# Fitting a nanobody to a SpoVT-AbrB domain protein

How does a binder cover a greasy patch and also satisfy the charges around it? This site, on a SpoVT-AbrB domain-containing protein from Hyphomicrobiales, poses that problem: alanine, valine, leucine and phenylalanine lie among arginines and glutamates, on helices and neighboring strands.

The target sequence: MKAGRPPSWNPVAHLNSEVWTDVLTLASKARVTFPPAIRQRLPWLRGGAKYLLAVSEPGRRAELLPWDPTGQQAIERVRAAIDAAEAPERDDLALAAMDRFVRLSLDDAGRTTLSAPLASHLDTEVDQRVRVVVRGPRLWLWSERRWEAGRAARIAILANAERG

The starting binder, a 123-residue nanobody: QVQLQESGGGLVQPGGSLRLSCAASGDFFFLYNMGWYRQAPGHQRELVAVKDTVGRTKYTESVKGRFTISRDNARKMVYLQMNSLKPEDTAVYYCNAESIILEGLDTDEYVYWGQGTQVTVSS

This is the structural model for those sequences.
């Protein structure tokens, strides 16, 4: 066993050895830097992705995907699904999509700026700490405050699963 | 993430009809390809029908002309109308949802399954 596990380490993450998590602090203007530990765990970040698609999800979280080709193809599929909807719903779906799908740029140092809609969705204007969760090729963000607020619900899910 | 619950299964005589329903919960239902799979005892799960996010459908050959998939995005429902049922249609039928957002990533976590509903075609 290696010494030096961070004090903020989440012990529940060890129940699934594929899951990795850390807390990052936003710099000015909502800038976040993905350290090498994260970039090495995600094949598409290791490959030098320059753009990301941020997808806002329920629970004040977002998922980040590589833009080329995954994010770009996802947006084209979203546009096609909206266009195929009946006219009364089409405008509502388009408006809902505008705030939920945001393209971000990523520089060579692994830095990106959270757009205003994304920062608002994540509720990072009050708490500049961002919880990062990686599982396989997937990357999620929450504000740390929102992550901690959800802790009891995640524990209750485990208790209910044991009952049934 | 989406949760799926099937209903409408049961016992029916050959030549009869059943309508399966699948209720979805979760956000962005319109961004999921929806489908039905079935599994008979001792067999692998097989595709029955898919209706994608732009309305295109695909059916396995043995059900073409007898089964019809439909979806209602407003109510977050998908249906399978099964007509002219045969004993070989006996199986557990599963509702399936596949996120169009996560397609292309190397993961199976974009695919979701219901618990299944039993369809038995017997005299």
């Amino acid at each position: 066993m290696k010494a030096g596990r961070p004090p903020s380490w989440n012990p529940v993450a060890h129940l699934n050895s594929e899951v990795w998590t850390d807390v990052l602090t936003l710099a000015s203007k909502a800038r976040v830097t993905f350290p090498p530990a994260i970039r090495q765990r995600l094949p598409w970040l290791r490959g030098g992705a320059k753009y990301l698609l941020a997808v806002s999800e329920p629970g004040r979280r977002a998922e980040l995907l590589p833009w080329d080709p995954t994010g770009q193809q996802a947006i084209e599929r979203v546009r096609a699904a909206i266009d195929a909807a009946e006219a009364p719903e089409r405008d509502d779906l388009a408006l809902a999509a505008m705030d939920r799908f945001v393209r971000l740029s990523l520089d060579d140092a692994g830095r990106t700026t959270l757009s205003a809609p994304l920062a608002s969705h994540l509720d990072t204007e009050v708490d500049q700490r961002v919880r990062v969760v990686v599982r396989g090729p997937r990357l999620w963000l929450w504000s740390e405050r929102r992550w901690e607020a959800g802790r009891a619900a995640r524990i209750a899910i485990l208790a209910n699963a044991e009952r049934g | 993430q989406v949760q799926l619950q099937e209903s409408g299964g049961g016992l029916v005589q050959p030549g009869g009809s059943l309508r399966l329903s699948c209720a979805a919960s979760g956000d962005f239902f319109f961004l999921y390809n929806m489908g039905w799979y079935r599994q008979a005892p001792g067999h692998q799960r097989e595709l029955v029908a898919v209706k994608d996010t732009v309305g295109r459908t695909k059916y396995t050959e043995s059900v073409k002309g007898r089964f019809t998939i439909s979806r209602d995005n407003a109510r977050k429902m998908v249906y399978l109308q099964m007509n002219s049922l045969k004993p070989e249609d006996t199986a557990v039928y599963y509702c399936n949802a596949e996120s169009i957002i996560l397609e292309g990533l190397d993961t199976d976590e974009y695919v979701y399954w219901g618990q299944g509903t039993q369809v038995t075609v017997s005299s």

Numbering runs sequentially along each chain, not by an antibody scheme. All structures and outcomes here are a model's predictions, plausible but untested. Each variant is compared with the parent sequence, meaning the best design so far.

## I100Y/E103Y

Problem: In the binder's CDR3 loop, I100 and E103 both lie against target R77, adding a backbone hydrogen bond and a salt bridge, respectively. What does I100Y/E103Y do to predicted affinity?

Solution: It reduces it sharply, and no reliable pose emerges. Tyrosine cannot replace the glutamate's charge, and two rings may crowd the arginine.

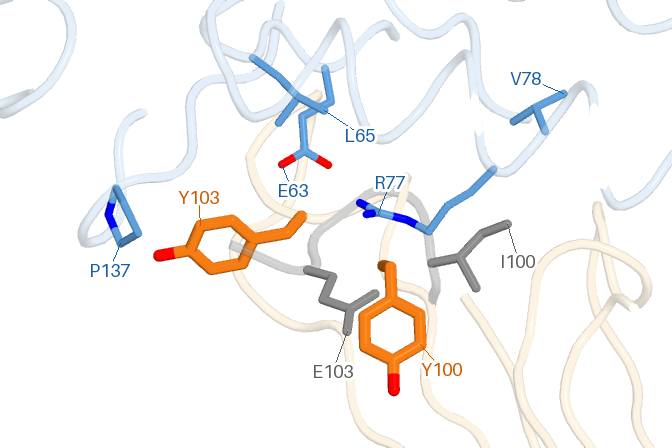
I100Y/E103Y on the parent's pose near target R77 and V78, with old side chains gray, new ones orange and target residues blue. The close-ups each come from a single predicted structure, whose polar contacts are dashed; the text follows the consensus of the predictions, so the two can differ.

## D27P/L105F

Problem: Binder D27 in CDR1 touches target P58, while binder L105 in CDR3 rests on target P66, T70 and P137. Indicate whether D27P/L105F raises, lowers or preserves predicted binding.

Solution: It lowers it greatly, leaving the placement uncertain. Proline may constrain CDR1, or phenylalanine may be too bulky.

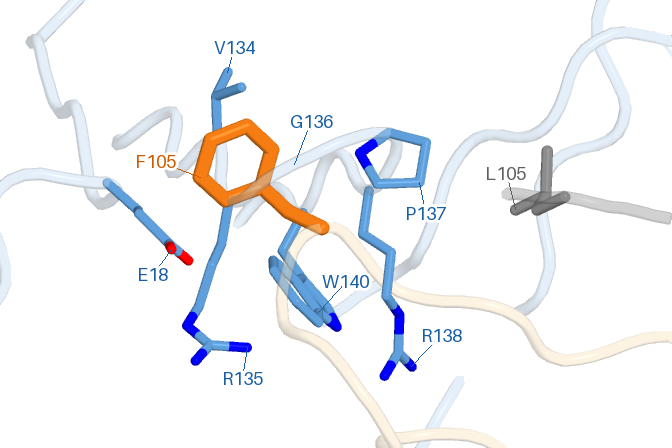
L105F on the parent's pose near target R135, P137 and R138.

## F30L

Problem: Binder F30 in CDR1 nestles against target A81 and L93. True or false: F30L strengthens modelled binding.

Solution: False; it gets weaker, with no dependable pose. Leucine is also hydrophobic, so the patch probably needs phenylalanine's size or flat shape too.

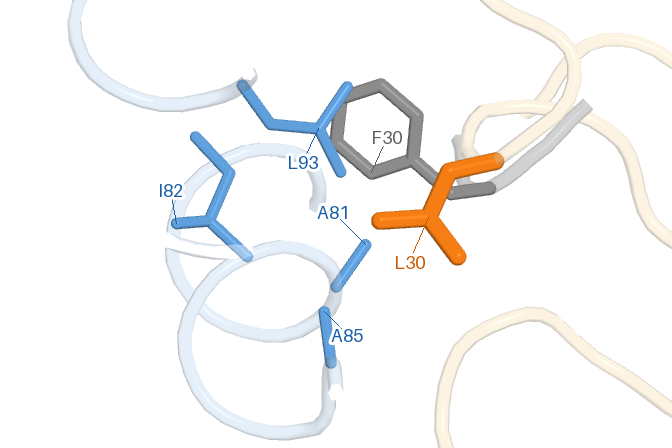
F30L beside target A81, I82 and L93.

## L102V/L105I

Problem: In CDR3, binder L102 touches target L65, and binder L105 meets target P66, T70 and P137. How does L102V/L105I affect expected affinity?

Solution: It reduces it, and the docking becomes doubtful. Both new side chains branch next to the backbone, which may alter the loop's shape.

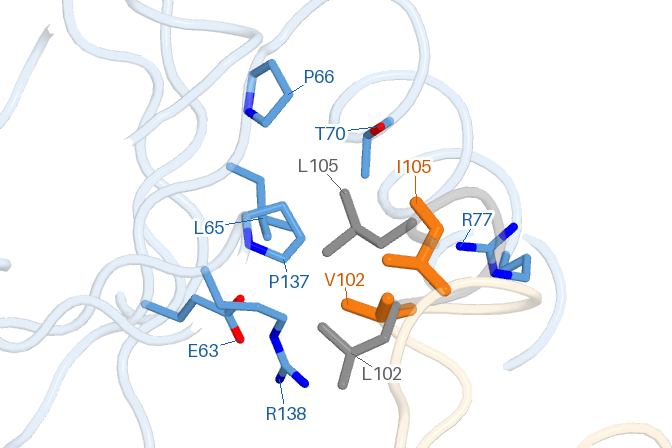
L102V/L105I near target L65, P66, T70 and P137.

## D106E

Problem: Binder D106 in CDR3 only grazes target P137. Does D106E raise, lower or preserve computed binding?

Solution: It roughly preserves it, and the parent sequence stays. Glutamate also just brushes P137, so its extra length apparently gains nothing.

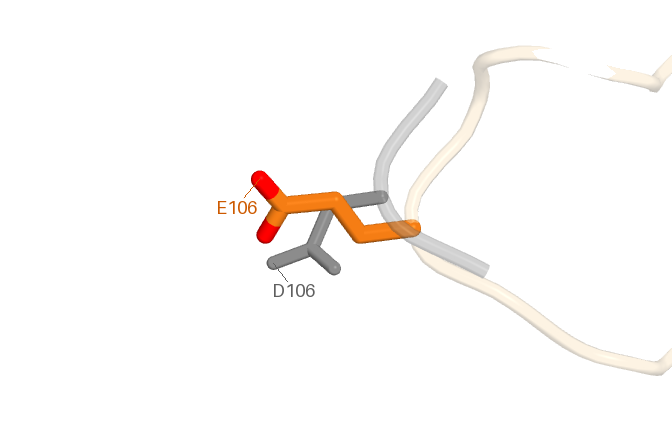
D106E, with no target residue close enough to draw.

## F28Y/L31N

Problem: In CDR1, binder F28 leans on target R100, and binder L31 covers target V78 and F101. True or false: F28Y/L31N strengthens predicted binding.

Solution: False; it gets much weaker, and the model cannot place the binder with confidence. A polar amide likely suits that greasy surface poorly, though the tyrosine may also contribute.

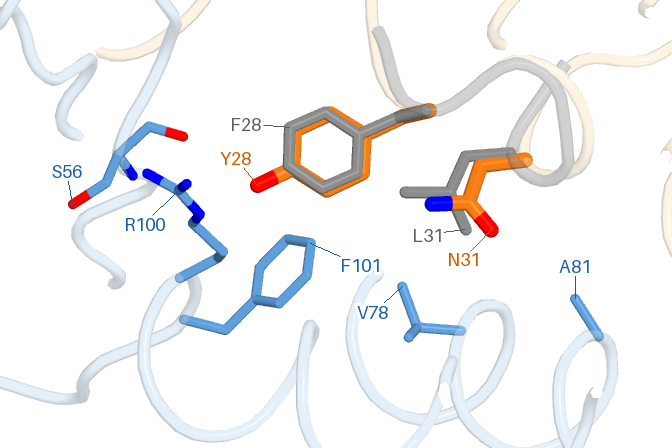
F28Y/L31N on the parent's pose near target V78, R100 and F101.

## F30Y/I101H

Problem: Binder F30 contacts target A81 and L93, while binder I101 in CDR3 contacts target A74 and F101. What does F30Y/I101H do to modelled affinity?

Solution: It reduces it severely, without a trustworthy pose. Both substitutions bring polar groups to nonpolar surfaces, and either could be responsible.

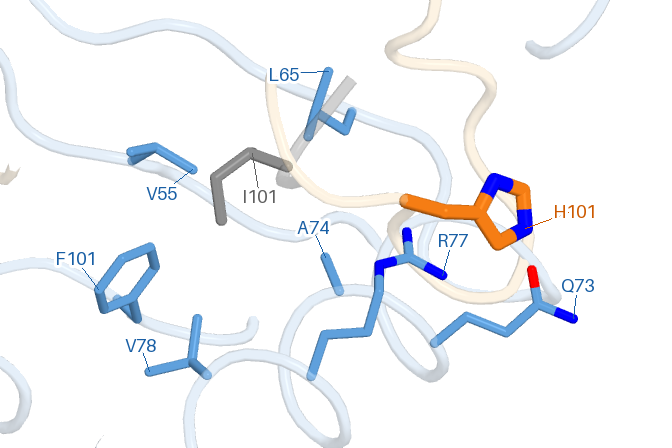
I101H on the parent's pose near target V55, A74, V78 and F101.

## S99D/V111T

Problem: Binder S99 and V111, both in CDR3, make no lasting contact with the target. Indicate whether S99D/V111T raises, lowers or preserves expected binding.

Solution: It raises it, and this variant becomes the parent sequence. D99 forms a salt bridge with target R100, while T111 still has no stable partner. The pose shifts: binder F28 gains target A96, binder D27 leaves target P58, and binder L105 leaves target P66 and T70. The charge pair is a plausible cause, but neither substitution is tested alone.

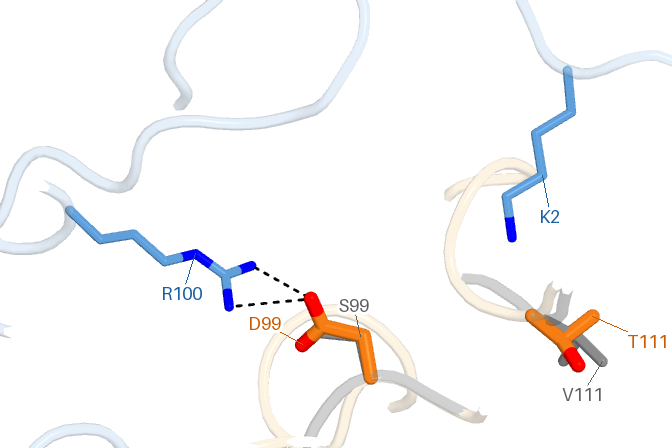
S99D/V111T near target K2 and R100, with the old binder overlaid on the new pose.

## I100E

Problem: In the new parent sequence, binder I100 still lies along target R77. True or false: I100E strengthens computed binding.

Solution: False; it gets far weaker, with no convincing pose. An acid beside arginine looks attractive, but this position probably relies on nonpolar contact with the arginine's carbon chain.

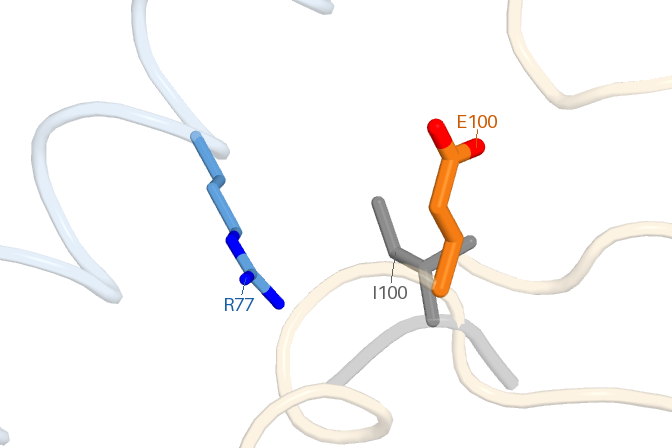
I100E beside target R77.

## I101R

Problem: Binder I101 now sits among target V55, A74, V78 and F101. What happens to predicted affinity with I101R?

Solution: It falls steeply, and the placement is unresolved. Burying a charge here is likely costly, and the earlier histidine variant is consistent with a dislike of polarity.

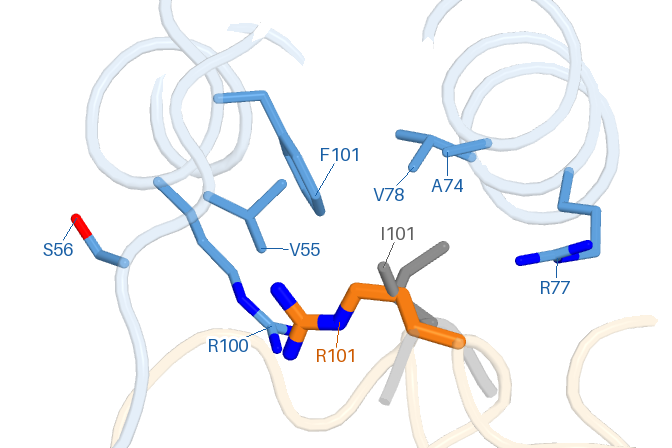
I101R on the parent's pose near target V55, A74, V78 and F101.

## F30H

Problem: Binder F30 remains against target A81 and L93. Does F30H raise, lower or preserve modelled binding?

Solution: It lowers it greatly, leaving no reliable pose. Histidine keeps a flat ring but is smaller and polar. Together with F30L, this suggests that shape and hydrophobicity both matter.

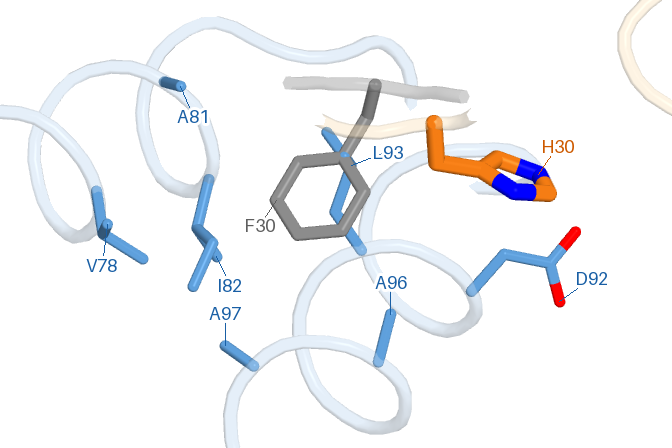
F30H near target A81, I82 and L93.

## I100L

Problem: Binder I100 rests on target R77, and leucine is isoleucine's isomer. True or false: I100L strengthens expected binding.

Solution: False; it gets much weaker, and the docking is uncertain. The contacts alone do not explain this. Isoleucine's branch near the backbone, which leucine, glutamate and tyrosine all lack, may set the local fit.

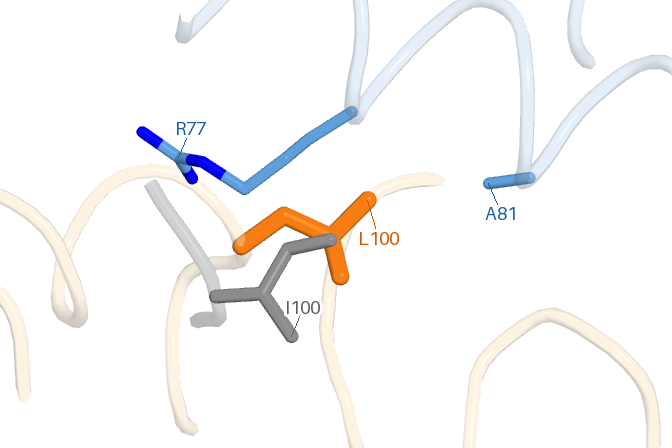
I100L beside target R77 and A81.

## F30E/T107V

Problem: Binder F30 covers target A81 and L93, while binder T107 in CDR3 skims target R138. What does F30E/T107V do to computed affinity?

Solution: It reduces it sharply, with no dependable placement. A charge on the hydrophobic patch is the likelier cause, given the other results at position 30, but valine's share is unknown.

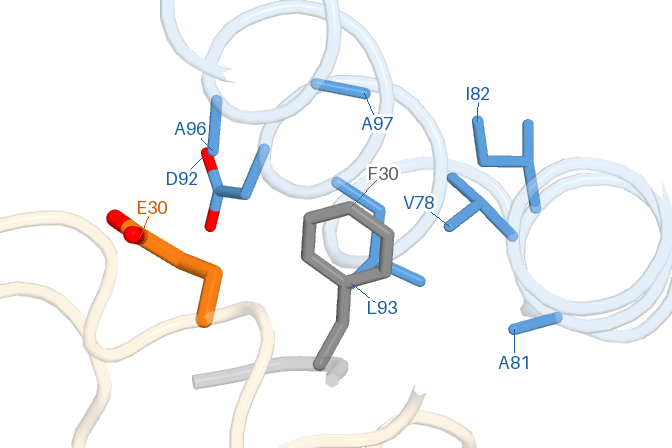
F30E near target A81, I82, D92 and L93.

## T53F/I100Y

Problem: Binder T53 in CDR2 lightly brushes target A81 and A84, and binder I100 meets target R77. Indicate whether T53F/I100Y raises, lowers or preserves predicted binding.

Solution: It lowers it severely, and no clear pose results. Either ring may crowd the target helix, and losing I100 is already costly by itself.

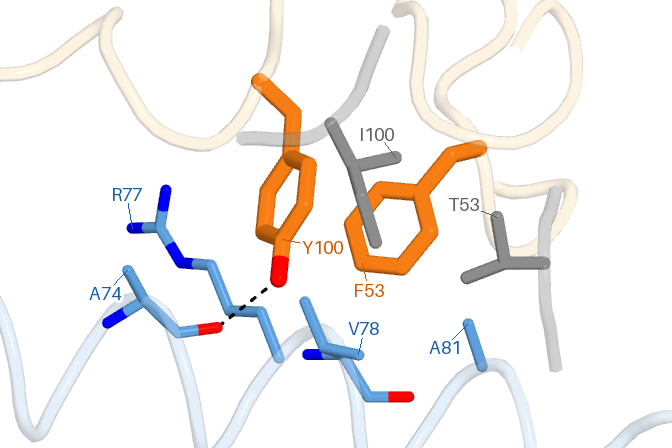
T53F/I100Y near target R77, V78 and A81.

## F28Q/Y110Q

Problem: Binder F28 lies against target A96 and R100, while binder Y110 in CDR3 has no persistent contact. True or false: F28Q/Y110Q strengthens modelled binding.

Solution: False; it gets weaker. Q28 hydrogen-bonds to target R100, and Q110 finds no regular partner. One hydrogen bond may not repay the ring's lost packing, though Y110Q could also matter.

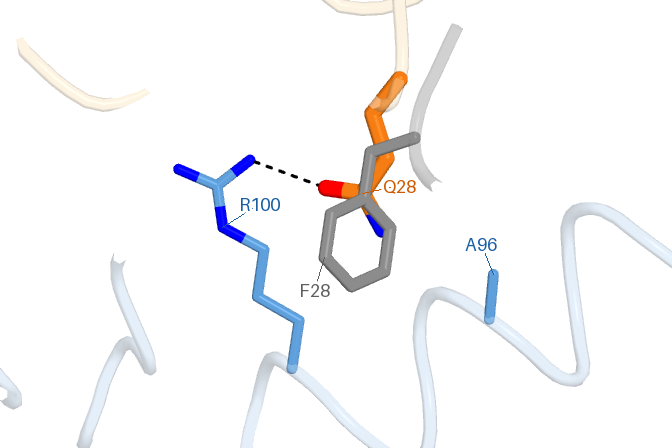
F28Q beside target A96 and R100.

## L102H

Problem: Binder L102 now makes only a glancing contact with target E57. What does L102H do to predicted affinity?

Solution: It raises it greatly, and the substitution is carried forward. H102 lies against target E63 and hydrogen-bonds to it. Binder I100 gains target V78, and binder E109 regains a salt bridge with target R135. Meanwhile, binder D99 loses its bridge to target R100, and binder I101 leaves target A74. Histidine probably suits this acidic spot because it can donate a hydrogen bond, which neither leucine nor valine can do with its side chain.

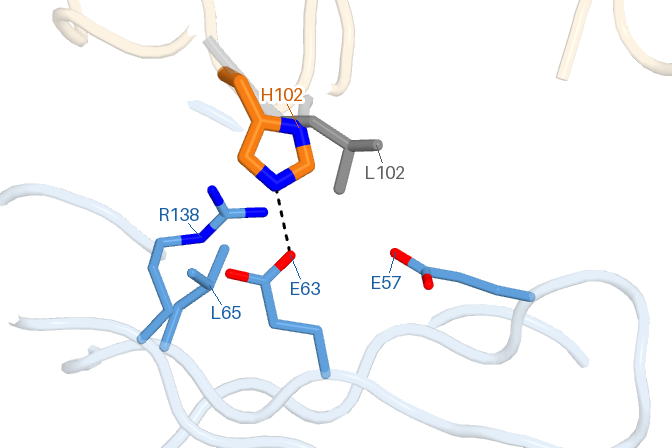
L102H near target E57, E63 and L65, with the old binder overlaid on the new pose.

## The resulting design

The best design carries S99D/L102H/V111T. It is predicted to bind far better than the start, with moderate confidence in its interface.

Its sequence: QVQLQESGGGLVQPGGSLRLSCAASGDFFFLYNMGWYRQAPGHQRELVAVKDTVGRTKYTESVKGRFTISRDNARKMVYLQMNSLKPEDTAVYYCNAEDIIHEGLDTDEYTYWGQGTQVTVSS

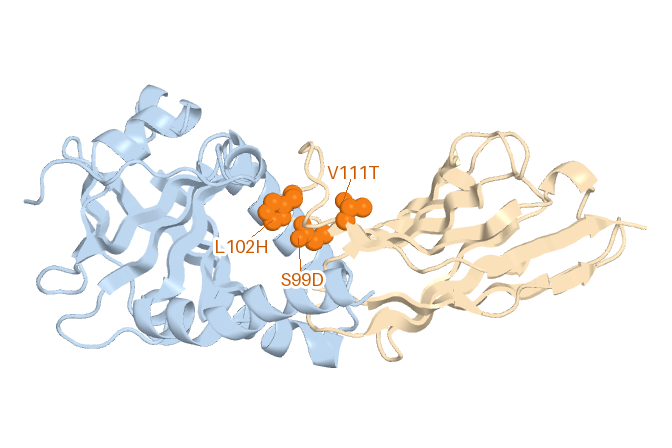
The whole final complex, with the target pale blue, the binder pale orange and the substituted side chains as orange spheres.

## What this target wants

The predictions favor a closely fitted hydrophobic core: binder F30 on target A81, I82 and L93, binder I100 on target R77 and V78, and binder I101 on target F101. Single substitutions support all three. Binder F28 on target R100, binder L31 on target V78 and F101, and binder V54 on target A80 and A84 extend this surface, with less direct evidence.

Around the core, the predictions favor polar partners, most clearly binder H102 for target E63. Binder E103 pairs with target R77, and binder E109 with target R135 and R138. In the final model, binder T107 hydrogen-bonds to target R138, and binder Y110 to target E57, E63, R138 and W140. The binder's D99/T111 pair helps when introduced, although its salt bridge does not last.

The predictions argue against putting charged or polar side chains in the core, and against assuming that hydrophobic residues are interchangeable: even leucine is a poor substitute at binder positions 30 and 100.